Interviewer: A tyrosine on a helix, beside a strand, marks the site on our target, SchA/CurD from Streptomyces. The binder is a nanobody, numbered sequentially rather than by an antibody scheme.

Target: MRLVHVRIRLPCIPDDPESLRKAFLSYATPEDGVGHVSVHPGDGGDLTVGFFVTAATLPEAETVAYTVALKALSGEVALQEAYVTSYSAALVPALFDRMLHESGDDGRWTE

Starting binder: EVQLVESGGGVVQPGGSLRLSCAASGFTVSSYNMSWVRQAPGKGPEWVSSIVSPGGLTLYADSVKGRFTISRDNSKNTLYLQMNSLRPEDTALYYCARDKRPFGGGRGGSHFDHSSQGTLVTVSS

Co-folded model of the target and the binder:
């Protein structure tokens, strides 16, 4: 399972992160392979959404996360002014490399 | 100079079909997120559909999903909207718009930097 961060600008972040998490997850289909979604409100209208995706490659995982995020932004009225500013798999390459060097894993990444 | 010129509007009966075209010049259509927007008489703009540059993902408003199809032809640098099973509530001025954002976003129209003038679609019995 691979972690992809999608960074989103949202002028007014709703005050219920659990509702946002559920909303983003609800736009994934079983075929997308999204196992979990995390939502991290930041300062100044920044929002980071973490997608945990089962995919063969990082580019495939990035495409899934980006696509699901866009579906959510297009479908949710509360997010109509939001937009993606960036997306990338594993802005934890140091953490991922450390996990691989310290203990072999099954390709699973944990927080 | 960036230009968007739309065509294909007209009068059609309920259940009918129309295909709108939006010819672009001054930029490559496939390099941008492109949208169709409509505005019914006396109402504000309503987003209809988008095609997203990276990957070509197509997105639709719930009111048109399953009836309308957005597409593009890169050899003609043209955006299309195929409208099937038209209803009286689809009556509106339709225009295409270019999104200035490098990535996609929500339905809000504040991110368009260029739009066409619009073509009228009238669905009447």
């Amino acid at each position: 399972m691979r972690l992809v961060h999608v960074r989103i600008r949202l002028p007014c972040i709703p005050d219920d992160p659990e509702s946002l998490r559920k909303a983003f997850l609800s736009y994934a289909t079983p075929e997308d392979g999204v196992g979990h979604v995390s939502v991290h409100p930041g300062d100044g209208g920044d929002l980071t959404v973490g997608f945990f995706v089962t995919a063969a490659t990082l580019p495939e995982a990035e495409t899934v996360a980006y696509t699901v995020a866009l579906k959510a932004l297009s479908g949710e009225v509360a997010l109509q002014e939001a937009y993606v500013t960036s997306y990338s798999a594993a802005l934890v390459p140091a953490l991922f490399d450390r996990m691989l060097h310290e203990s072999g894993d099954d390709g699973r990444w944990t927080e | 100079e960036v230009q968007l010129v739309e065509s294909g509007g007209g009068v059609v009966q309920p259940g009918g079909s129309l295909r709108l075209s939006c010819a672009a010049s001054g930029f490559t259509v496939s390099s941008y997120n492109m949208s169709w927007v409509r505005q019914a008489p006396g109402k504000g703009p309503e987003w209809v559909s988008s095609i997203v540059s990276p990957g070509g993902l197509t997105l639709y408003a719930d009111s048109v999903k399953g009836r309308f199809t957005i597409s593009r032809d890169n050899s003609k640098n043209t955006l299309y909207l195929q409208m099937n099973s038209l209803r009286p509530e689809d009556t509106a001025l339709y225009y295409c718009a270019r999104d200035k954002r490098p990535f996609g976003g929500g339905r809000g129209g504040s991110h368009f930097d260029h739009s066409s003038q619009g073509t009228l679609v009238t669905v009447s019995s």

Designer: All structures and outcomes here are computed, not measured. The starting binder, which has no reliable pose on the target, is our first reference. Any candidate that beats the reference replaces it.

Interviewer: Rate P54I as positive, negative, or null for affinity.

Designer: Strongly positive, the prediction says. A defined pose appears, with I54 against that tyrosine, target Y66. Isoleucine may supply a better hydrophobic contact, or removing proline may free the backbone. This candidate becomes the reference.

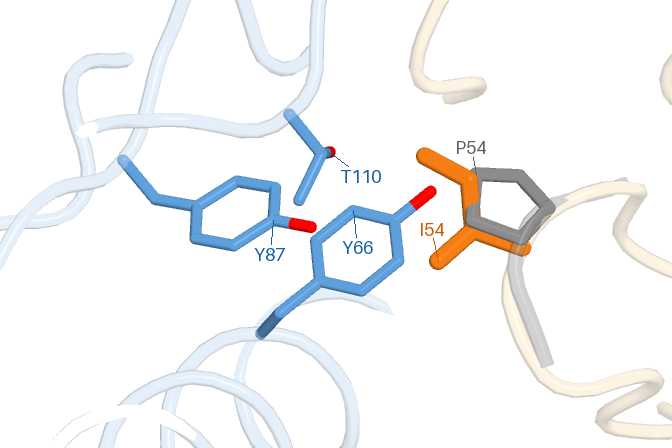
P54I near target Y66 and Y87, with the old side chain gray, the new one orange and target residues blue. Only one of the repeated predictions is pictured each time, with dashes for its possible hydrogen bonds; the text follows the consensus of the predictions, so the two can differ.

Interviewer: Should G106V bind worse than the reference?

Designer: Yes, it is predicted to. Binder G106 makes a backbone hydrogen bond with target A82, whereas valine lies against the helix at L70, L73 and S74. Binder N33, I54 and L59 gain contacts, but R101 loses its packing against target Y83, and F103 against target Y66. The gains apparently cannot repay the losses.

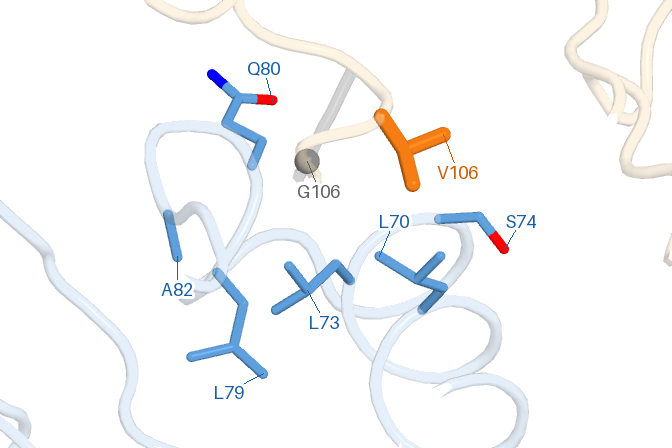
G106V with target L70, L73, S74 and A82.

Interviewer: F103R: keep or toss, binding-wise?

Designer: Toss; predicted binding falls sharply. Binder F103 nestles among target Y66, V84, T85 and Y87, its backbone hydrogen-bonded to Y66. Arginine leaves no dependable pose, probably because a charge suits this largely aromatic and nonpolar patch poorly.

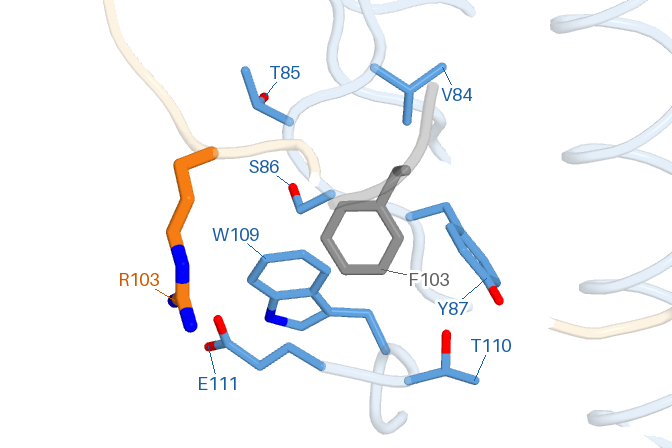
F103R overlaid on the reference pose, near target V84, T85 and Y87.

Interviewer: How would you rate G105Q for affinity?

Designer: Very negative, as modelled. Binder G105 only grazes target L70, L73, A82, Y83 and V84, where helix meets strand. With glutamine the pose becomes uncertain, suggesting there is little room for a side chain.

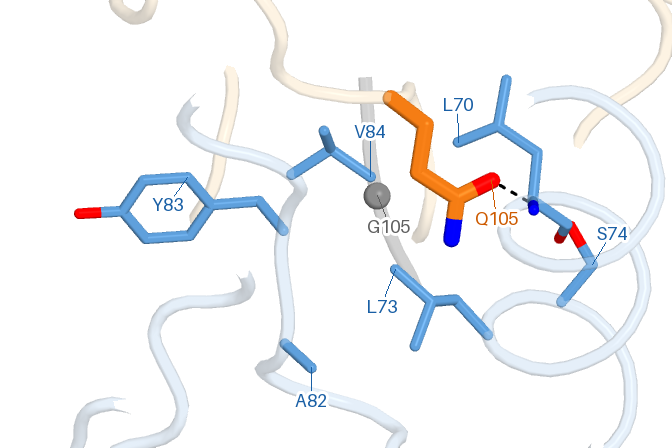
G105Q with target L70, L73, A82 and V84.

Interviewer: Would L57K weaken binding?

Designer: Yes, greatly, by prediction. Binder L57 rests on target T67, and lysine gives no clear placement. Threonine's methyl group may prefer a nonpolar neighbour.

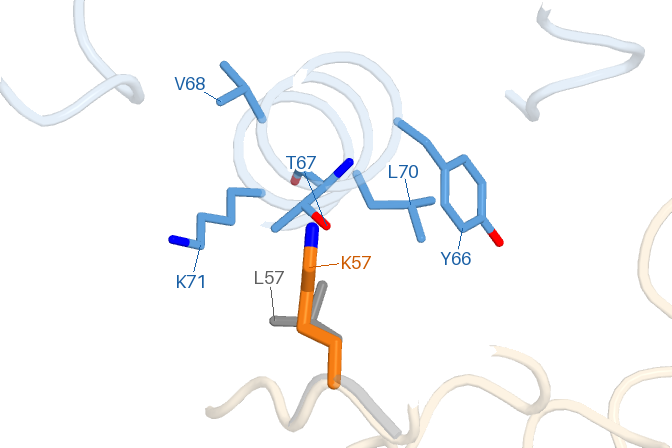
L57K overlaid on the reference pose, near target T67 and K71.

Interviewer: Keep or toss G104W?

Designer: Toss; modelled binding worsens. Binder G104 pairs backbone to backbone with target V84. Tryptophan instead lies on target L70, L73 and S74, its backbone bonding to Y66. Binder L59 and R107 gain packing, but F103 and G106 lose their hydrogen bonds to the target. The bulk seems to pull the loop off the strand.

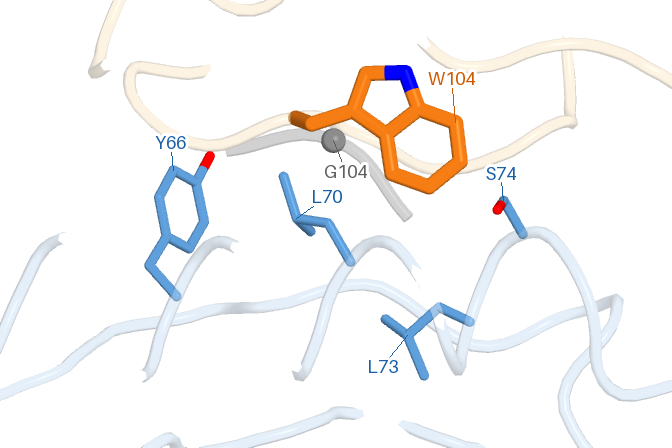
G104W with target Y66, L70, L73 and S74.

Interviewer: Is F103M positive, negative, or null?

Designer: Negative, in the prediction. Methionine keeps the backbone bond to target Y66 and the packing against Y66, V84 and Y87, exchanging T85 for S86. Such similar contacts hardly explain the drop, though a flat, rigid ring may fit better than a flexible chain.

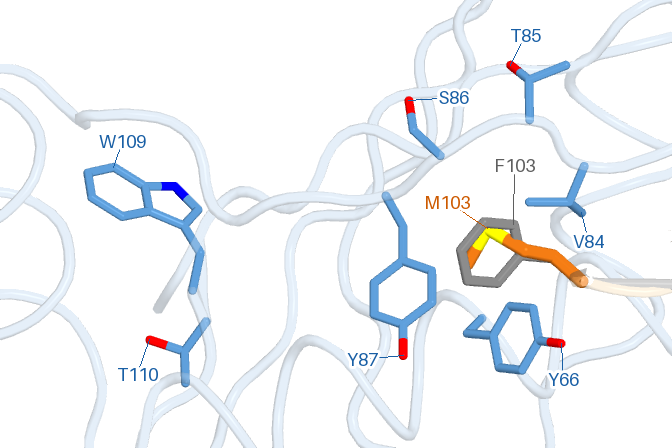
F103M with target Y66, V84, S86 and Y87.

Interviewer: Should G104Y bind less well than the reference?

Designer: Yes, far less well, as computed. No trustworthy pose remains to preserve glycine's backbone bond with target V84. The contacts don't reveal why tyrosine fares worse than the larger tryptophan.

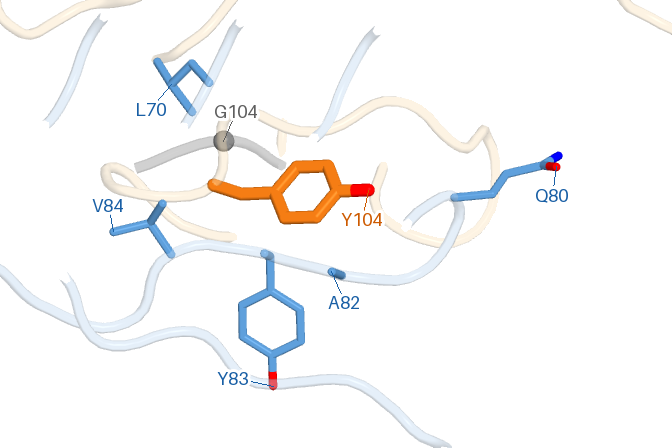
G104Y with target L70, A82, Y83 and V84.

Interviewer: G105V: keep or toss?

Designer: Toss; expect much weaker binding. Glycine's light touch between the target's helix and strand gives way to an unresolved pose. Valine is nonpolar, so glutamine's polarity is unlikely to be the whole problem here.

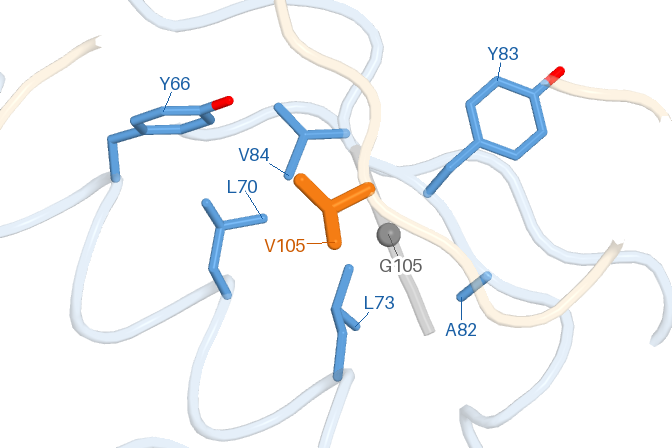
G105V with target L70, L73, Y83 and V84.

Interviewer: Rate F103T for affinity.

Designer: Heavily negative, by prediction, with no settled pose. Threonine is probably too short to span target Y66, V84 and Y87 as phenylalanine and methionine do.

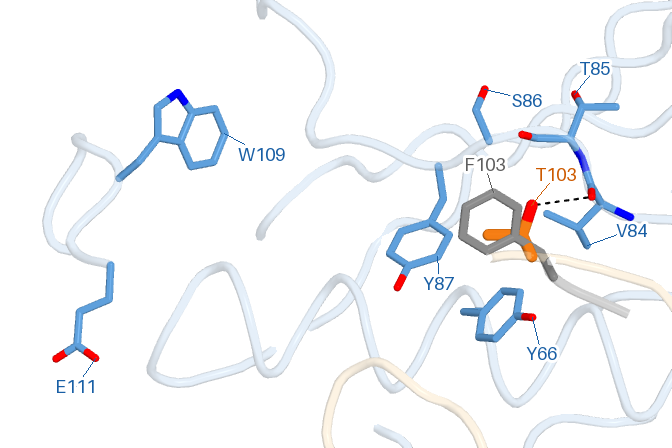
F103T with target Y66, V84, T85 and Y87.

Interviewer: As we decide what to keep, should L59H bind worse than the reference?

Designer: Yes, it is expected to bind far worse. Binder L59 leans on target K71, presumably along the lysine's hydrocarbon stem. Histidine, more polar and differently shaped, may match that surface poorly, and the binder cannot be placed reliably.

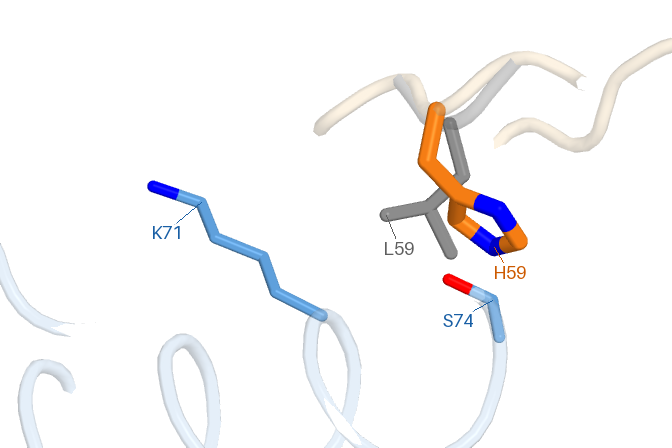
L59H overlaid on the reference pose, near target K71 and S74.

Interviewer: Do we keep or toss G105Y?

Designer: Toss; computed binding drops steeply, and the pose is uncertain. Polar, branched and aromatic replacements all fare badly, which suggests that only glycine fits this close to target L70 and V84.

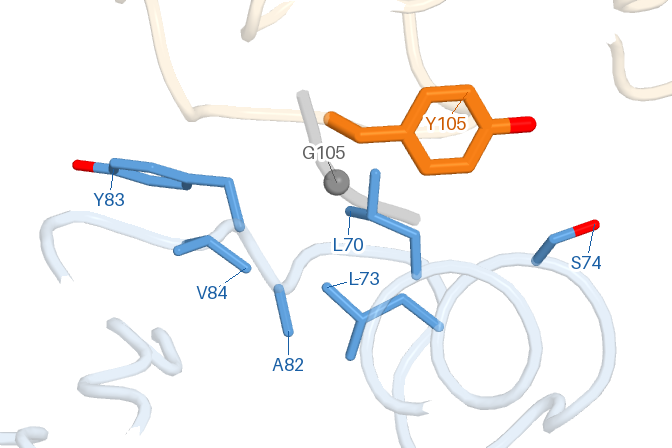
G105Y with target L70, L73, Y83 and V84.

Interviewer: L57E: positive, negative, or null?

Designer: Strongly negative, as modelled. Leucine's contact with target T67 gives way to no clear pose. Since both charges do badly, losing hydrophobic packing is a likelier cause than the sign of the charge.

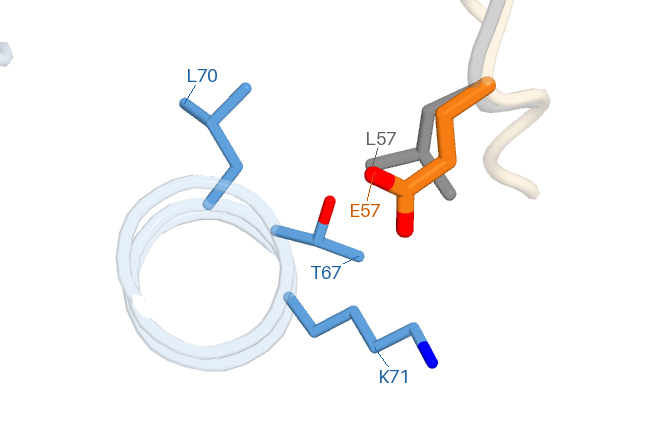
L57E overlaid on the reference pose, near target T67, L70 and K71.

Interviewer: Would L59E bind worse than the reference?

Designer: Yes, much worse, the prediction says. Glutamate could in principle form a salt bridge with target K71, which leucine touches, yet no convincing pose emerges. As with histidine, a nonpolar surface seems to be missed.

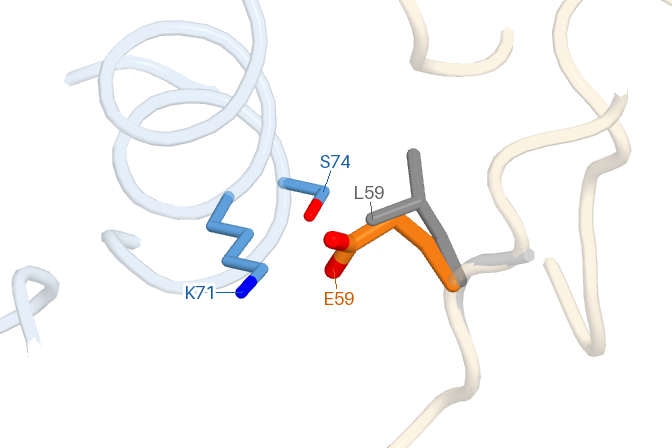
L59E overlaid on the reference pose, near target K71 and S74.

Interviewer: F103V: keep or toss, for binding?

Designer: Toss; predicted binding is far weaker, without a reliable pose. Valine is hydrophobic but short, so the patch around target Y66 and Y87 apparently demands reach as well.

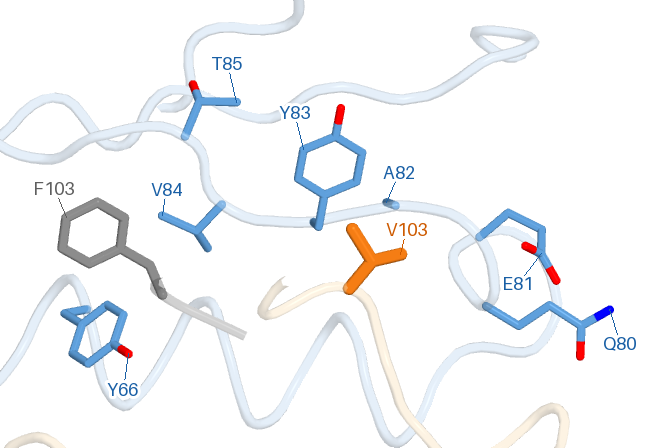
F103V overlaid on the reference pose, near target Y66, V84 and T85.

Interviewer: What is your rating for R101S?

Designer: Very negative for computed affinity. Binder R101 lies against target Y83, and serine leaves the pose undefined. Arginine's long chain and flat, charged tip suit an aromatic ring, which serine probably cannot reach.

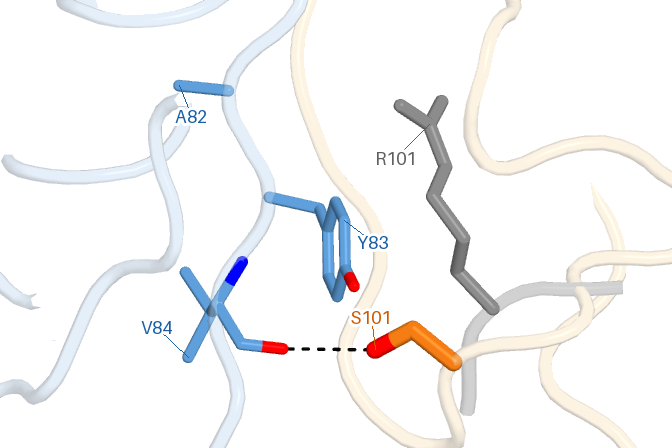
R101S with target A82, Y83 and V84.

Interviewer: Should L57I bind worse than the reference?

Designer: No, it is predicted to bind better. Isoleucine keeps the contact with target T67 and adds Y66, while binder W47 gains target S74 and binder L59 gains target L70. Branching nearer the backbone may seat this face more snugly on the helix. The reference now carries P54I/L57I.

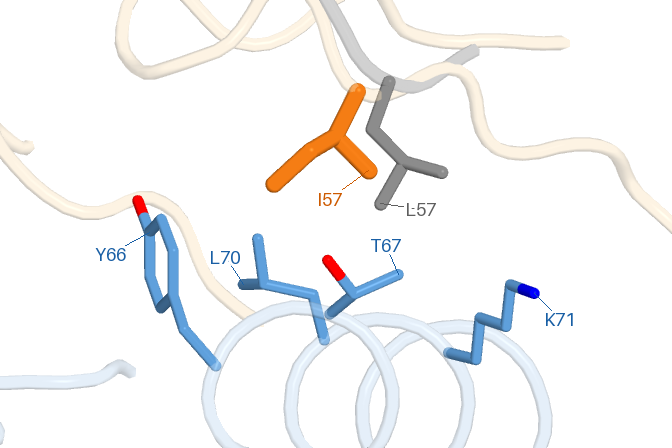
L57I with target Y66, T67, L70 and K71.

Interviewer: G109L: keep or toss?

Designer: Keep; modelled binding improves. Binder G109 has no consistent target contact, and leucine merely brushes target E81, but binder H111 gains a hydrogen bond to E81. The benefit may be indirect, through the loop's shape. This mutation joins the reference.

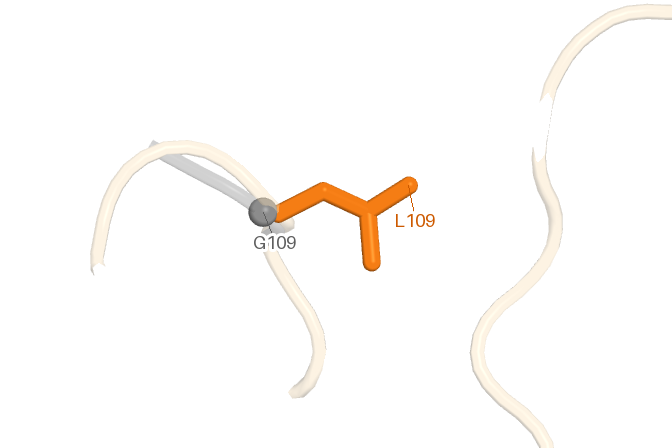
G109L, with no target residue near enough to draw.

Interviewer: Rate G104Y on this updated reference.

Designer: Strongly negative again, by prediction. Glycine still pairs with the backbone of target V84, and tyrosine still leaves no dependable pose. The added mutations do not rescue it.

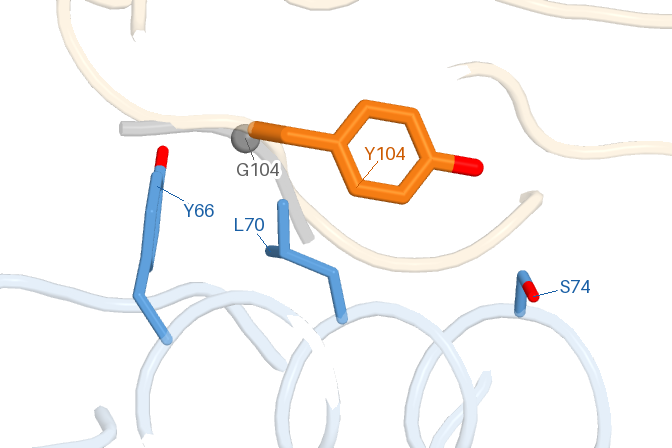
G104Y with target Y66, L70 and S74.

Interviewer: Which candidate is best overall?

Designer: P54I/L57I/G109L, which has a confidently modelled interface and is predicted to bind far better than the start.

Its sequence: EVQLVESGGGVVQPGGSLRLSCAASGFTVSSYNMSWVRQAPGKGPEWVSSIVSIGGITLYADSVKGRFTISRDNSKNTLYLQMNSLRPEDTALYYCARDKRPFGGGRGLSHFDHSSQGTLVTVSS

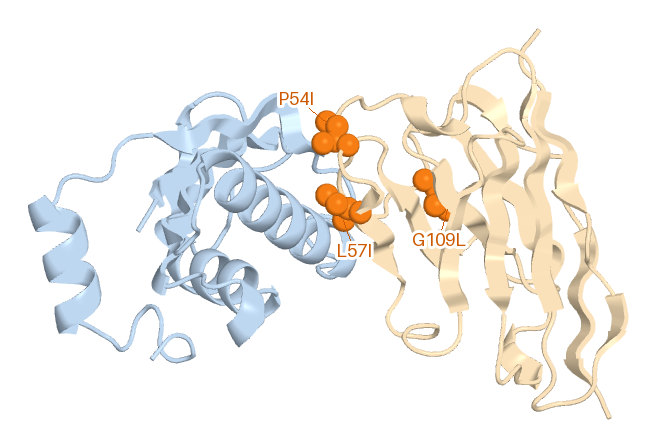
The whole final complex, target pale blue and binder pale orange, with side chains that differ from the start as orange spheres.

Interviewer: What does this target want from a binder?

Designer: Along the target's helix, from Y66 to S74, the predictions favor hydrophobic binder side chains: isoleucine at 54 and 57 and leucine at 59, with W47 and V52 also in contact.

Along the strand, they favor a closely fitting loop. Binder G104 and G106 make backbone hydrogen bonds with target V84 and A82, and binder R107 and G108 with target Q80. Binder R101 covers target Y83, and binder F103 sets its ring against target V84, T85 and Y87. Leucine is preferred to glycine at binder 109, beside S110 and H111, which hydrogen-bond to target E81.

On the binder, they argue against proline at 54, charge at 57, histidine or glutamate at 59, serine at 101, and short or charged residues at 103, where even methionine falls behind. Positions 104 to 106 are best left as glycine, which probably lets the two backbones meet.